User: The target is a 2Fe-2S iron-sulfur cluster-binding protein from Enterobacteriaceae: NDPSLRHKVIFAKSGREEIWTTDKGTLLNFGEKLGVKMPSGCRVGQCGSCSTKVIAGNVQHLNGVEPSDEGAWLTCQCIPAGDITIDA

The starting design is an 89-residue minibinder: NEPLQMFRNYLPYVPNEADIKREIKNLIDGIPDTKKMLKQFKKAYKKVRKKKSKKAKKRKRRLRRRIRRNKRAIRLQKFFIRGFRRVLA

In silico complex, binder last:
């Protein structure tokens, strides 16, 4: 992915505001590196344990990942599609 | 090249050695929990398997999907562990 991408991520529950770049990895990777409490599980986009609400903005899933039963917001397999606010 | 293509389905960037080691550890640590969830969903499915109500049918569909996804999760966890180890070797 484009290493020049820069997107603001607001972690609404923890009160953090940080700039995501592609080298920060998935949203789950990013939150964990920052010390934000993030639910996790299988880390391959299947179990749904990492599901996190996107309050504002959009995310995109990495190729080859099937959506969970409840929709698309698996932080272990997604990245910001622009500036976002997530409930973490 | 081929190792880079593997990462497109897992990470949005090309990982360095430290990143790969971290991802391997995280995947290995997740397998027991995934197996536990699989066993729990199979047990729950067995309890409702013979029920025929509309509510029971909806629950069985959800449980079958959960079982299928957790089985796939273990296959994928092992696939990525093996692949990442080859990159380190």

Where do they meet?

Advisor: All structures and binding outcomes here are computed, not measured. Binder helix 3 lies along the target's loop from Cys42 to Cys47 and reaches its Glu66 and Asp69. Helix 2 meets target Asn29, Arg43 and Cys47, while helix 1 rests near target Asp23, Gly25 and Ile79.

User: Would Y13F with R66I make the binder better?

Advisor: Probably not; predicted binding is far worse. Binder Tyr13 lay against target Asp23 and Gly25, and binder Arg66 formed a salt bridge with target Asp69. With the hydroxyl and charge gone, no reliable pose emerges. Either loss could be responsible.

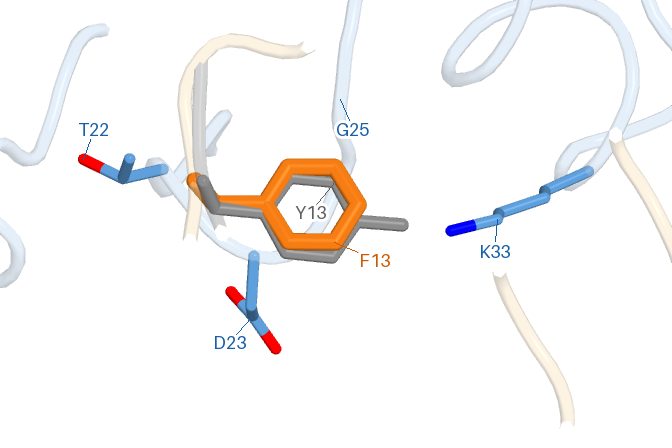
Y13F near target Asp23 and Gly25, with the old side chain gray, the new one orange and target residues blue. These views use one predicted model apiece and draw its polar contacts as dashes; the discussion ignores those that don't recur across predictions.

User: Is binding gained or reduced with Y13K and R62Q?

Advisor: Sharply reduced, in the prediction, with no convincing placement. Binder Arg62 had no stable contact, so suspicion falls on exchanging the Tyr13 ring for a flexible, charged chain.

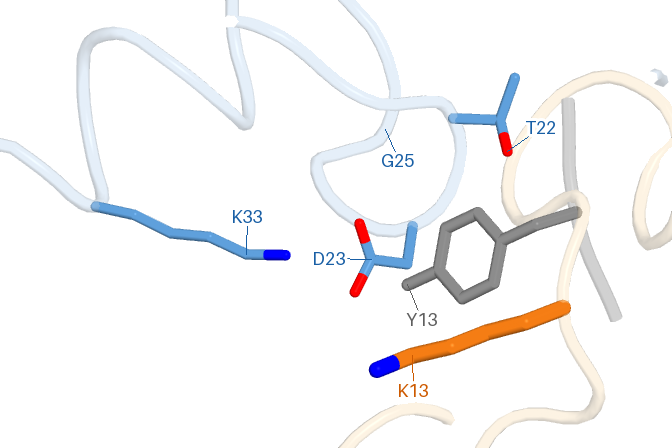
Y13K laid onto the earlier pose, near target Asp23 and Gly25.

User: Is the R65I, L76I variant a weaker or stronger partner?

Advisor: Apparently neither, as modelled. Binder Ile76 covers target Val44 and Gln46 as leucine did. Ile65 gives up arginine's salt bridge to target Asp69, which seems dispensable. The starting design remains the current lead.

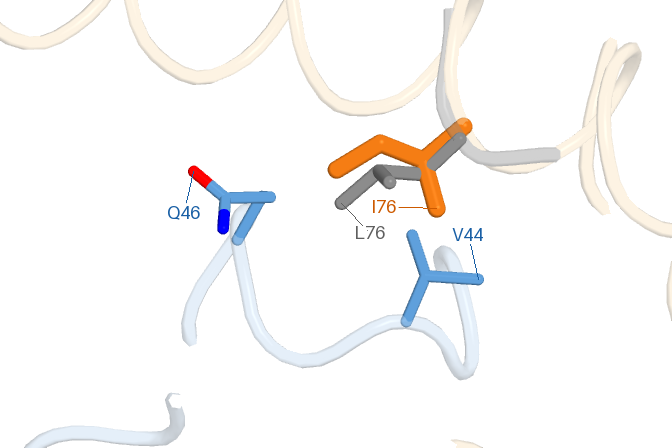
L76I beside target Val44 and Gln46.

User: Explain what R65M with Q77E does to binding.

Advisor: It leaves predicted binding about unchanged, and neither is kept. The bridge to target Asp69 goes again. Binder Glu77 still fits against target Cys42 and Val44, though without glutamine's hydrogen bond to the Cys42 backbone, suggesting that fit matters more than this bond.

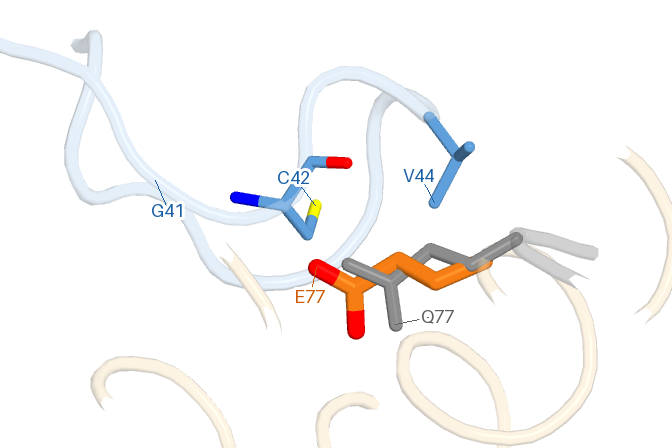
Q77E beside target Cys42 and Val44.

User: Would R22F with L27R improve the binder?

Advisor: Probably not; it is computed to be far worse, with no dependable pose. Phe22 removes a binder charge close to target Lys33, which ought to ease repulsion. But binder Leu27 grazed target Cys42, Arg43 and Val44, and arginine there may be repelled by Arg43.

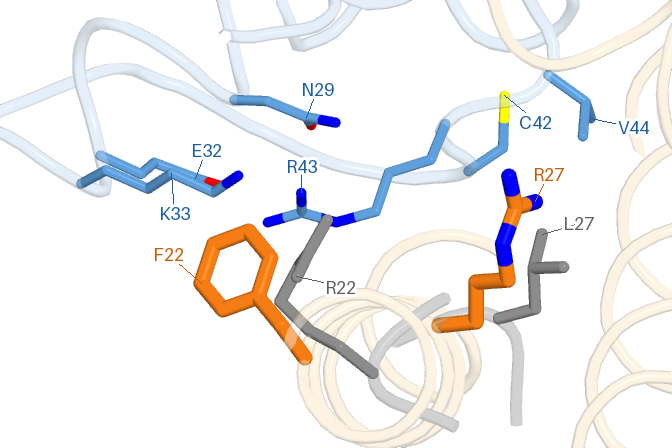
R22F and L27R near target Lys33, Cys42, Arg43 and Val44.

User: Do R22Q and R69G gain or reduce binding?

Advisor: They reduce predicted binding. Binder Gln22 makes no lasting contact. Binder Arg69 hydrogen-bonded to the backbone of target Gly45, Gln46, Glu66 and Pro67, and paired with Glu66's charge. Glycine only brushes target Gln46 and Cys47, so losing that network is the likely cost.

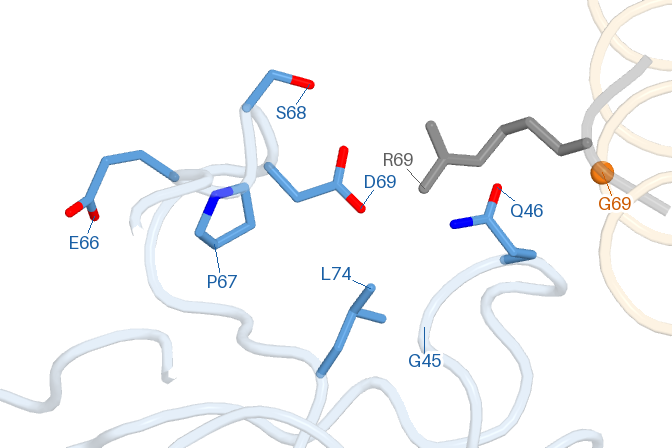
R69G near target Gly45, Gln46, Glu66 and Pro67.

User: Is the N1S, T34V, K42Q variant weaker or stronger?

Advisor: Stronger, the prediction suggests, and it becomes the current lead. Binder Thr34 hardly reached target Cys42, whereas valine, with a methyl replacing the hydroxyl, settles against it. Binder positions 1 and 42 stay off the interface. The nonpolar contact is a plausible cause, though it isn't isolated.

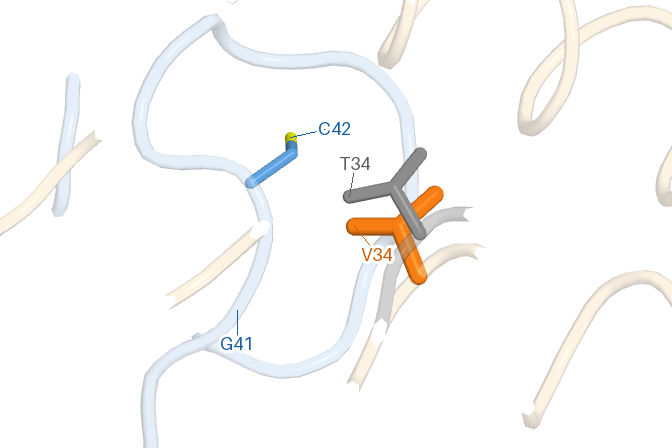
T34V beside target Gly41 and Cys42.

User: Explain the effect of N9F with M37Q.

Advisor: They enhance predicted binding, and both join the current lead. Binder Gln37 trades methionine's packing against target Cys47 for a hydrogen bond to target Ser49. Binder Phe9, like the asparagine before it, only skims target Asn63, while binder Tyr10 gains contact with target Arg43. The credit can't be divided.

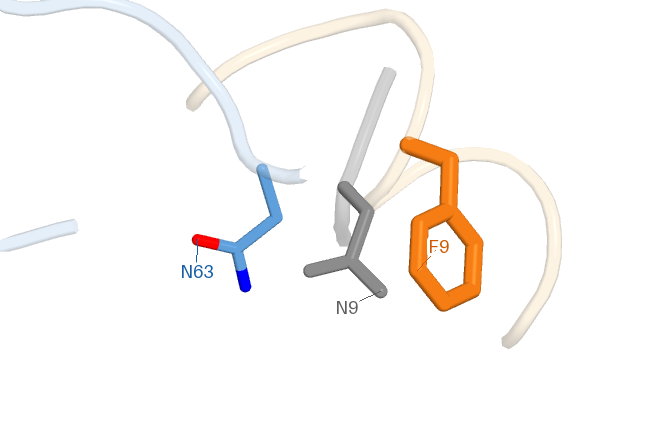
N9F near target Asn63.

User: Would N26W with Q77F make it better?

Advisor: Probably not; the modelled result is far worse, without a credible pose. Binder Asn26 lay against target Arg43, and binder Gln77 against target Cys42 and Val44. Large rings may not fit so close to this loop.

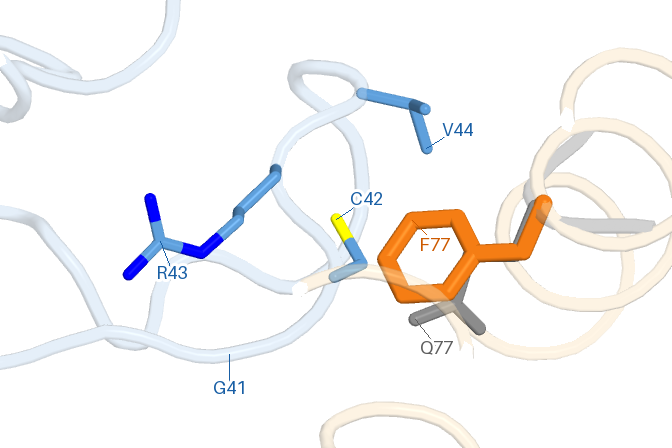
Q77F laid onto the earlier pose, near target Cys42 and Val44.

User: Is binding gained or reduced with E23M, R62P and R72E?

Advisor: Greatly reduced, as predicted, despite new backbone bonds elsewhere. Binder Met23 loses glutamate's hydrogen bond to target Asn29. Binder Glu72 still touches target Gln46, but brings negative charge toward target Glu66. Pro62 contacts nothing steadily, yet could disrupt binder helix 3.

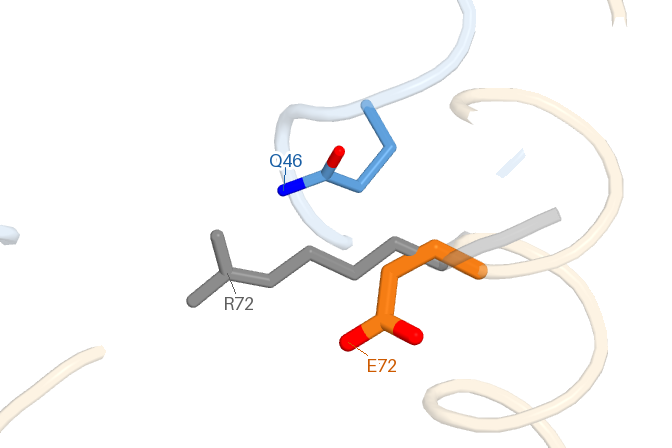
R72E beside target Gln46.

User: Is the Y13F, Q37L variant a weaker or stronger partner?

Advisor: Weaker, it appears from the model. Binder Phe13 keeps target Asp23 and Gly25 but loses Thr22. Binder Leu37 rests on target Cys47 and cannot hydrogen-bond to Ser49 as glutamine did. Both remove polar groups, and either may matter.

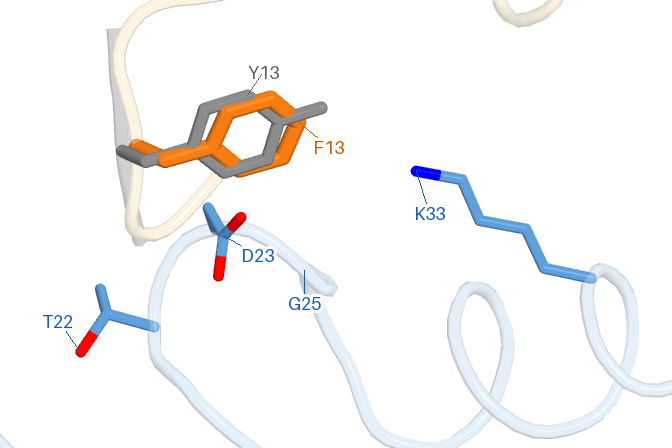
Y13F near target Thr22, Asp23 and Gly25.

User: Explain what R22K, V34I and Q37M do.

Advisor: They severely impair predicted binding, leaving the pose uncertain. Binder Lys22 retains the positive charge, and Met37 gives up the bond to target Ser49. Earlier designs docked with methionine there, so binder Ile34 crowding target Cys42 is a possible cause.

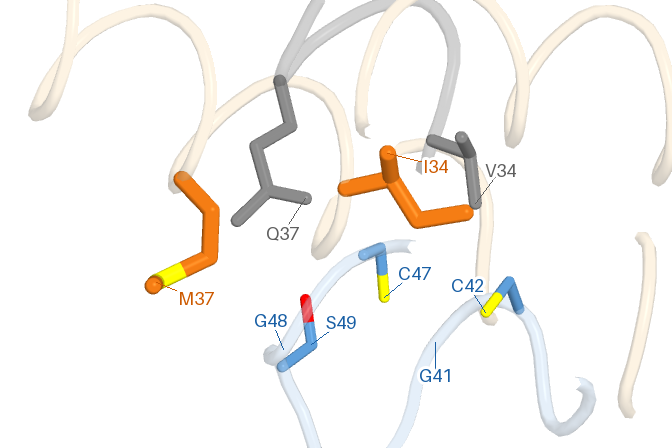
V34I and Q37M near target Cys42, Cys47 and Ser49.

User: Would Y13F, L27A and R72E help?

Advisor: Probably not; expected binding is far worse. Binder helix 1 shifts, with Phe13 leaving target Asp23 and Gly25 for Leu62 and Ile79. Binder Ala27 loses leucine's light touch on the target's Cys42 loop, and Glu72 again reverses the charge beside target Gln46. No single cause stands out.

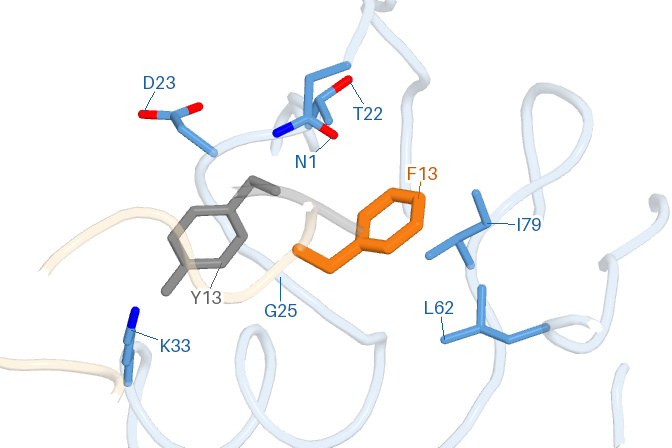
Y13F among target Thr22, Asp23, Gly25, Leu62 and Ile79.

User: Is binding gained or reduced with P12Y and L27W?

Advisor: Much reduced, by prediction. Binder Trp27 gains packing against target Arg43 and Val44, plus a bond to the Arg43 backbone. However, binder Tyr12 loses proline's contacts with target Asn1, Thr22, Gly25 and Ile79. The added bulk may unseat helix 1.

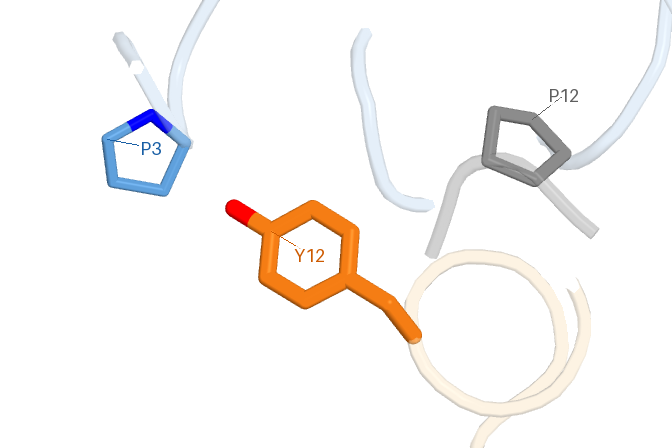
P12Y near target Pro3, with the old binder laid onto the new pose.

User: Is the V14M, K52G variant weaker or stronger?

Advisor: Stronger, it appears in the model, making it the current lead. Neither binder loop position had a stable contact, and Met14 now just reaches target Asn29. Binder Tyr10 moves from target Arg43 to Thr26, Tyr13 gains target Leu62 and Ile79, and Pro12 leaves target Thr22 and Gly25. The benefit may come indirectly from this reseating.

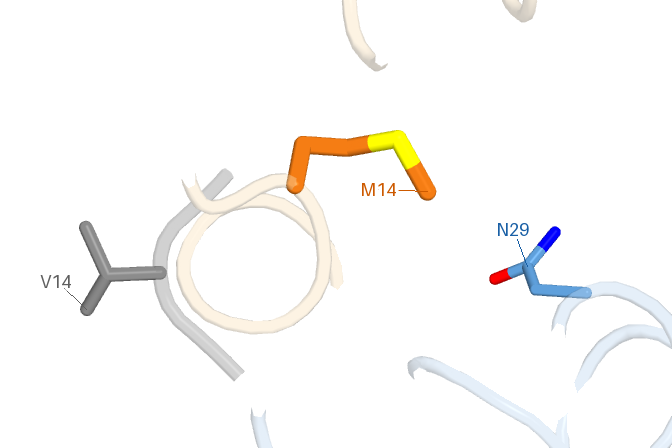
V14M near target Asn29, with the old binder laid onto the new pose.

User: Explain what D19I, Q37M and A73L do.

Advisor: They badly impair predicted binding, and no clear pose remains. Binder Ile19 cannot keep aspartate's salt bridge to target Lys33. Binder Ala73 sat against target Cys42 and Gln46, where leucine may lack room. Binder Gln37 only grazes target Cys47 and Ser49 in the current lead, so seems less likely to matter.

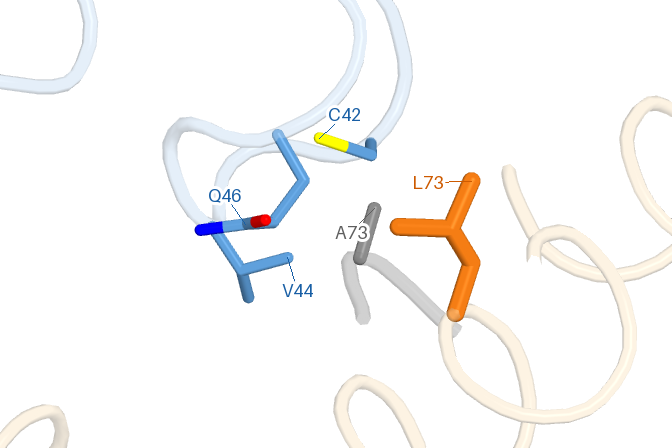
A73L beside target Cys42, Val44 and Gln46.

User: Would E2N with Q77F make the binder better?

Advisor: Probably not; it is predicted to be far worse, again lacking a trustworthy pose. Binder Glu2 had no regular contact, which strengthens the inference that phenylalanine cannot take Gln77's place against target Cys42 and Val44.

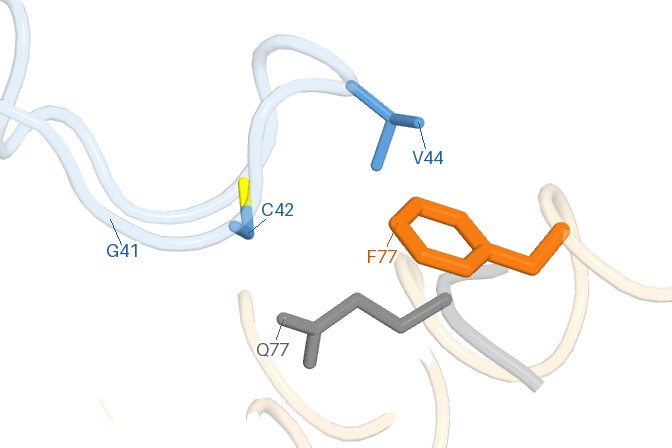
Q77F beside target Gly41, Cys42 and Val44.

User: Is binding gained or reduced with Q5H, M14E and R69Y?

Advisor: Heavily reduced, as computed. Binder His5 and Glu14 lose faint contacts with target Asn63 and Asn29, and helix 1 slips back. Binder Tyr69 scarcely meets target Gln46, losing arginine's bonds to the Gly45 and Gln46 backbone. As with glycine, that loss is the likeliest explanation.

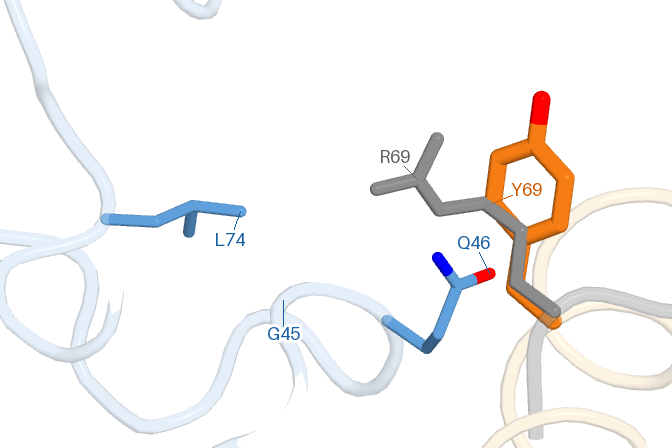
R69Y near target Gly45, Gln46 and Leu74.

User: Which design is best overall, and what does this target want?

Advisor: The best carries N1S, N9F, V14M, T34V, M37Q, K42Q and K52G. Its modelled interface is confident, and its predicted binding far exceeds the starting design's: SEPLQMFRFYLPYMPNEADIKREIKNLIDGIPDVKKQLKQFQKAYKKVRKKGSKKAKKRKRRLRRRIRRNKRAIRLQKFFIRGFRRVLA

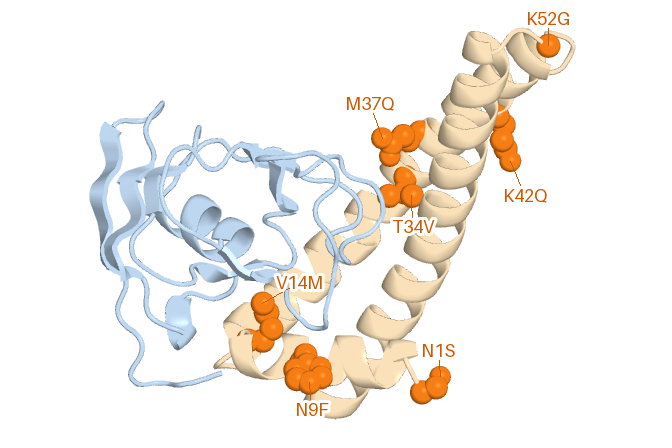
The final complex, with the target pale blue, the binder pale orange and substituted side chains as orange spheres.

The predictions favor a close fit around the target's Cys42 to Gln46 loop. Binder Arg69 donates backbone hydrogen bonds, and Arg72 bonds to target Gln46. Compact Val34 and Ala73 meet target Cys42, as does Gln77, where glutamate is tolerated. Leucine or isoleucine at binder position 76 covers target Val44, alongside Phe80.

Around that core, they favor aromatic binder Phe9, Tyr10 and Tyr13 over the patch including target Thr26, Leu62, Asn63 and Ile79. Acidic binder Asp19 and Glu23 pair with target Lys33 and Arg43.

They disfavor replacing binder Arg69, Tyr13 or Leu27, reversing the charge at 72, and adding bulk at 12, 34, 73 or 77. These substitutions always came in combination, so the warnings are firmest where the result recurs.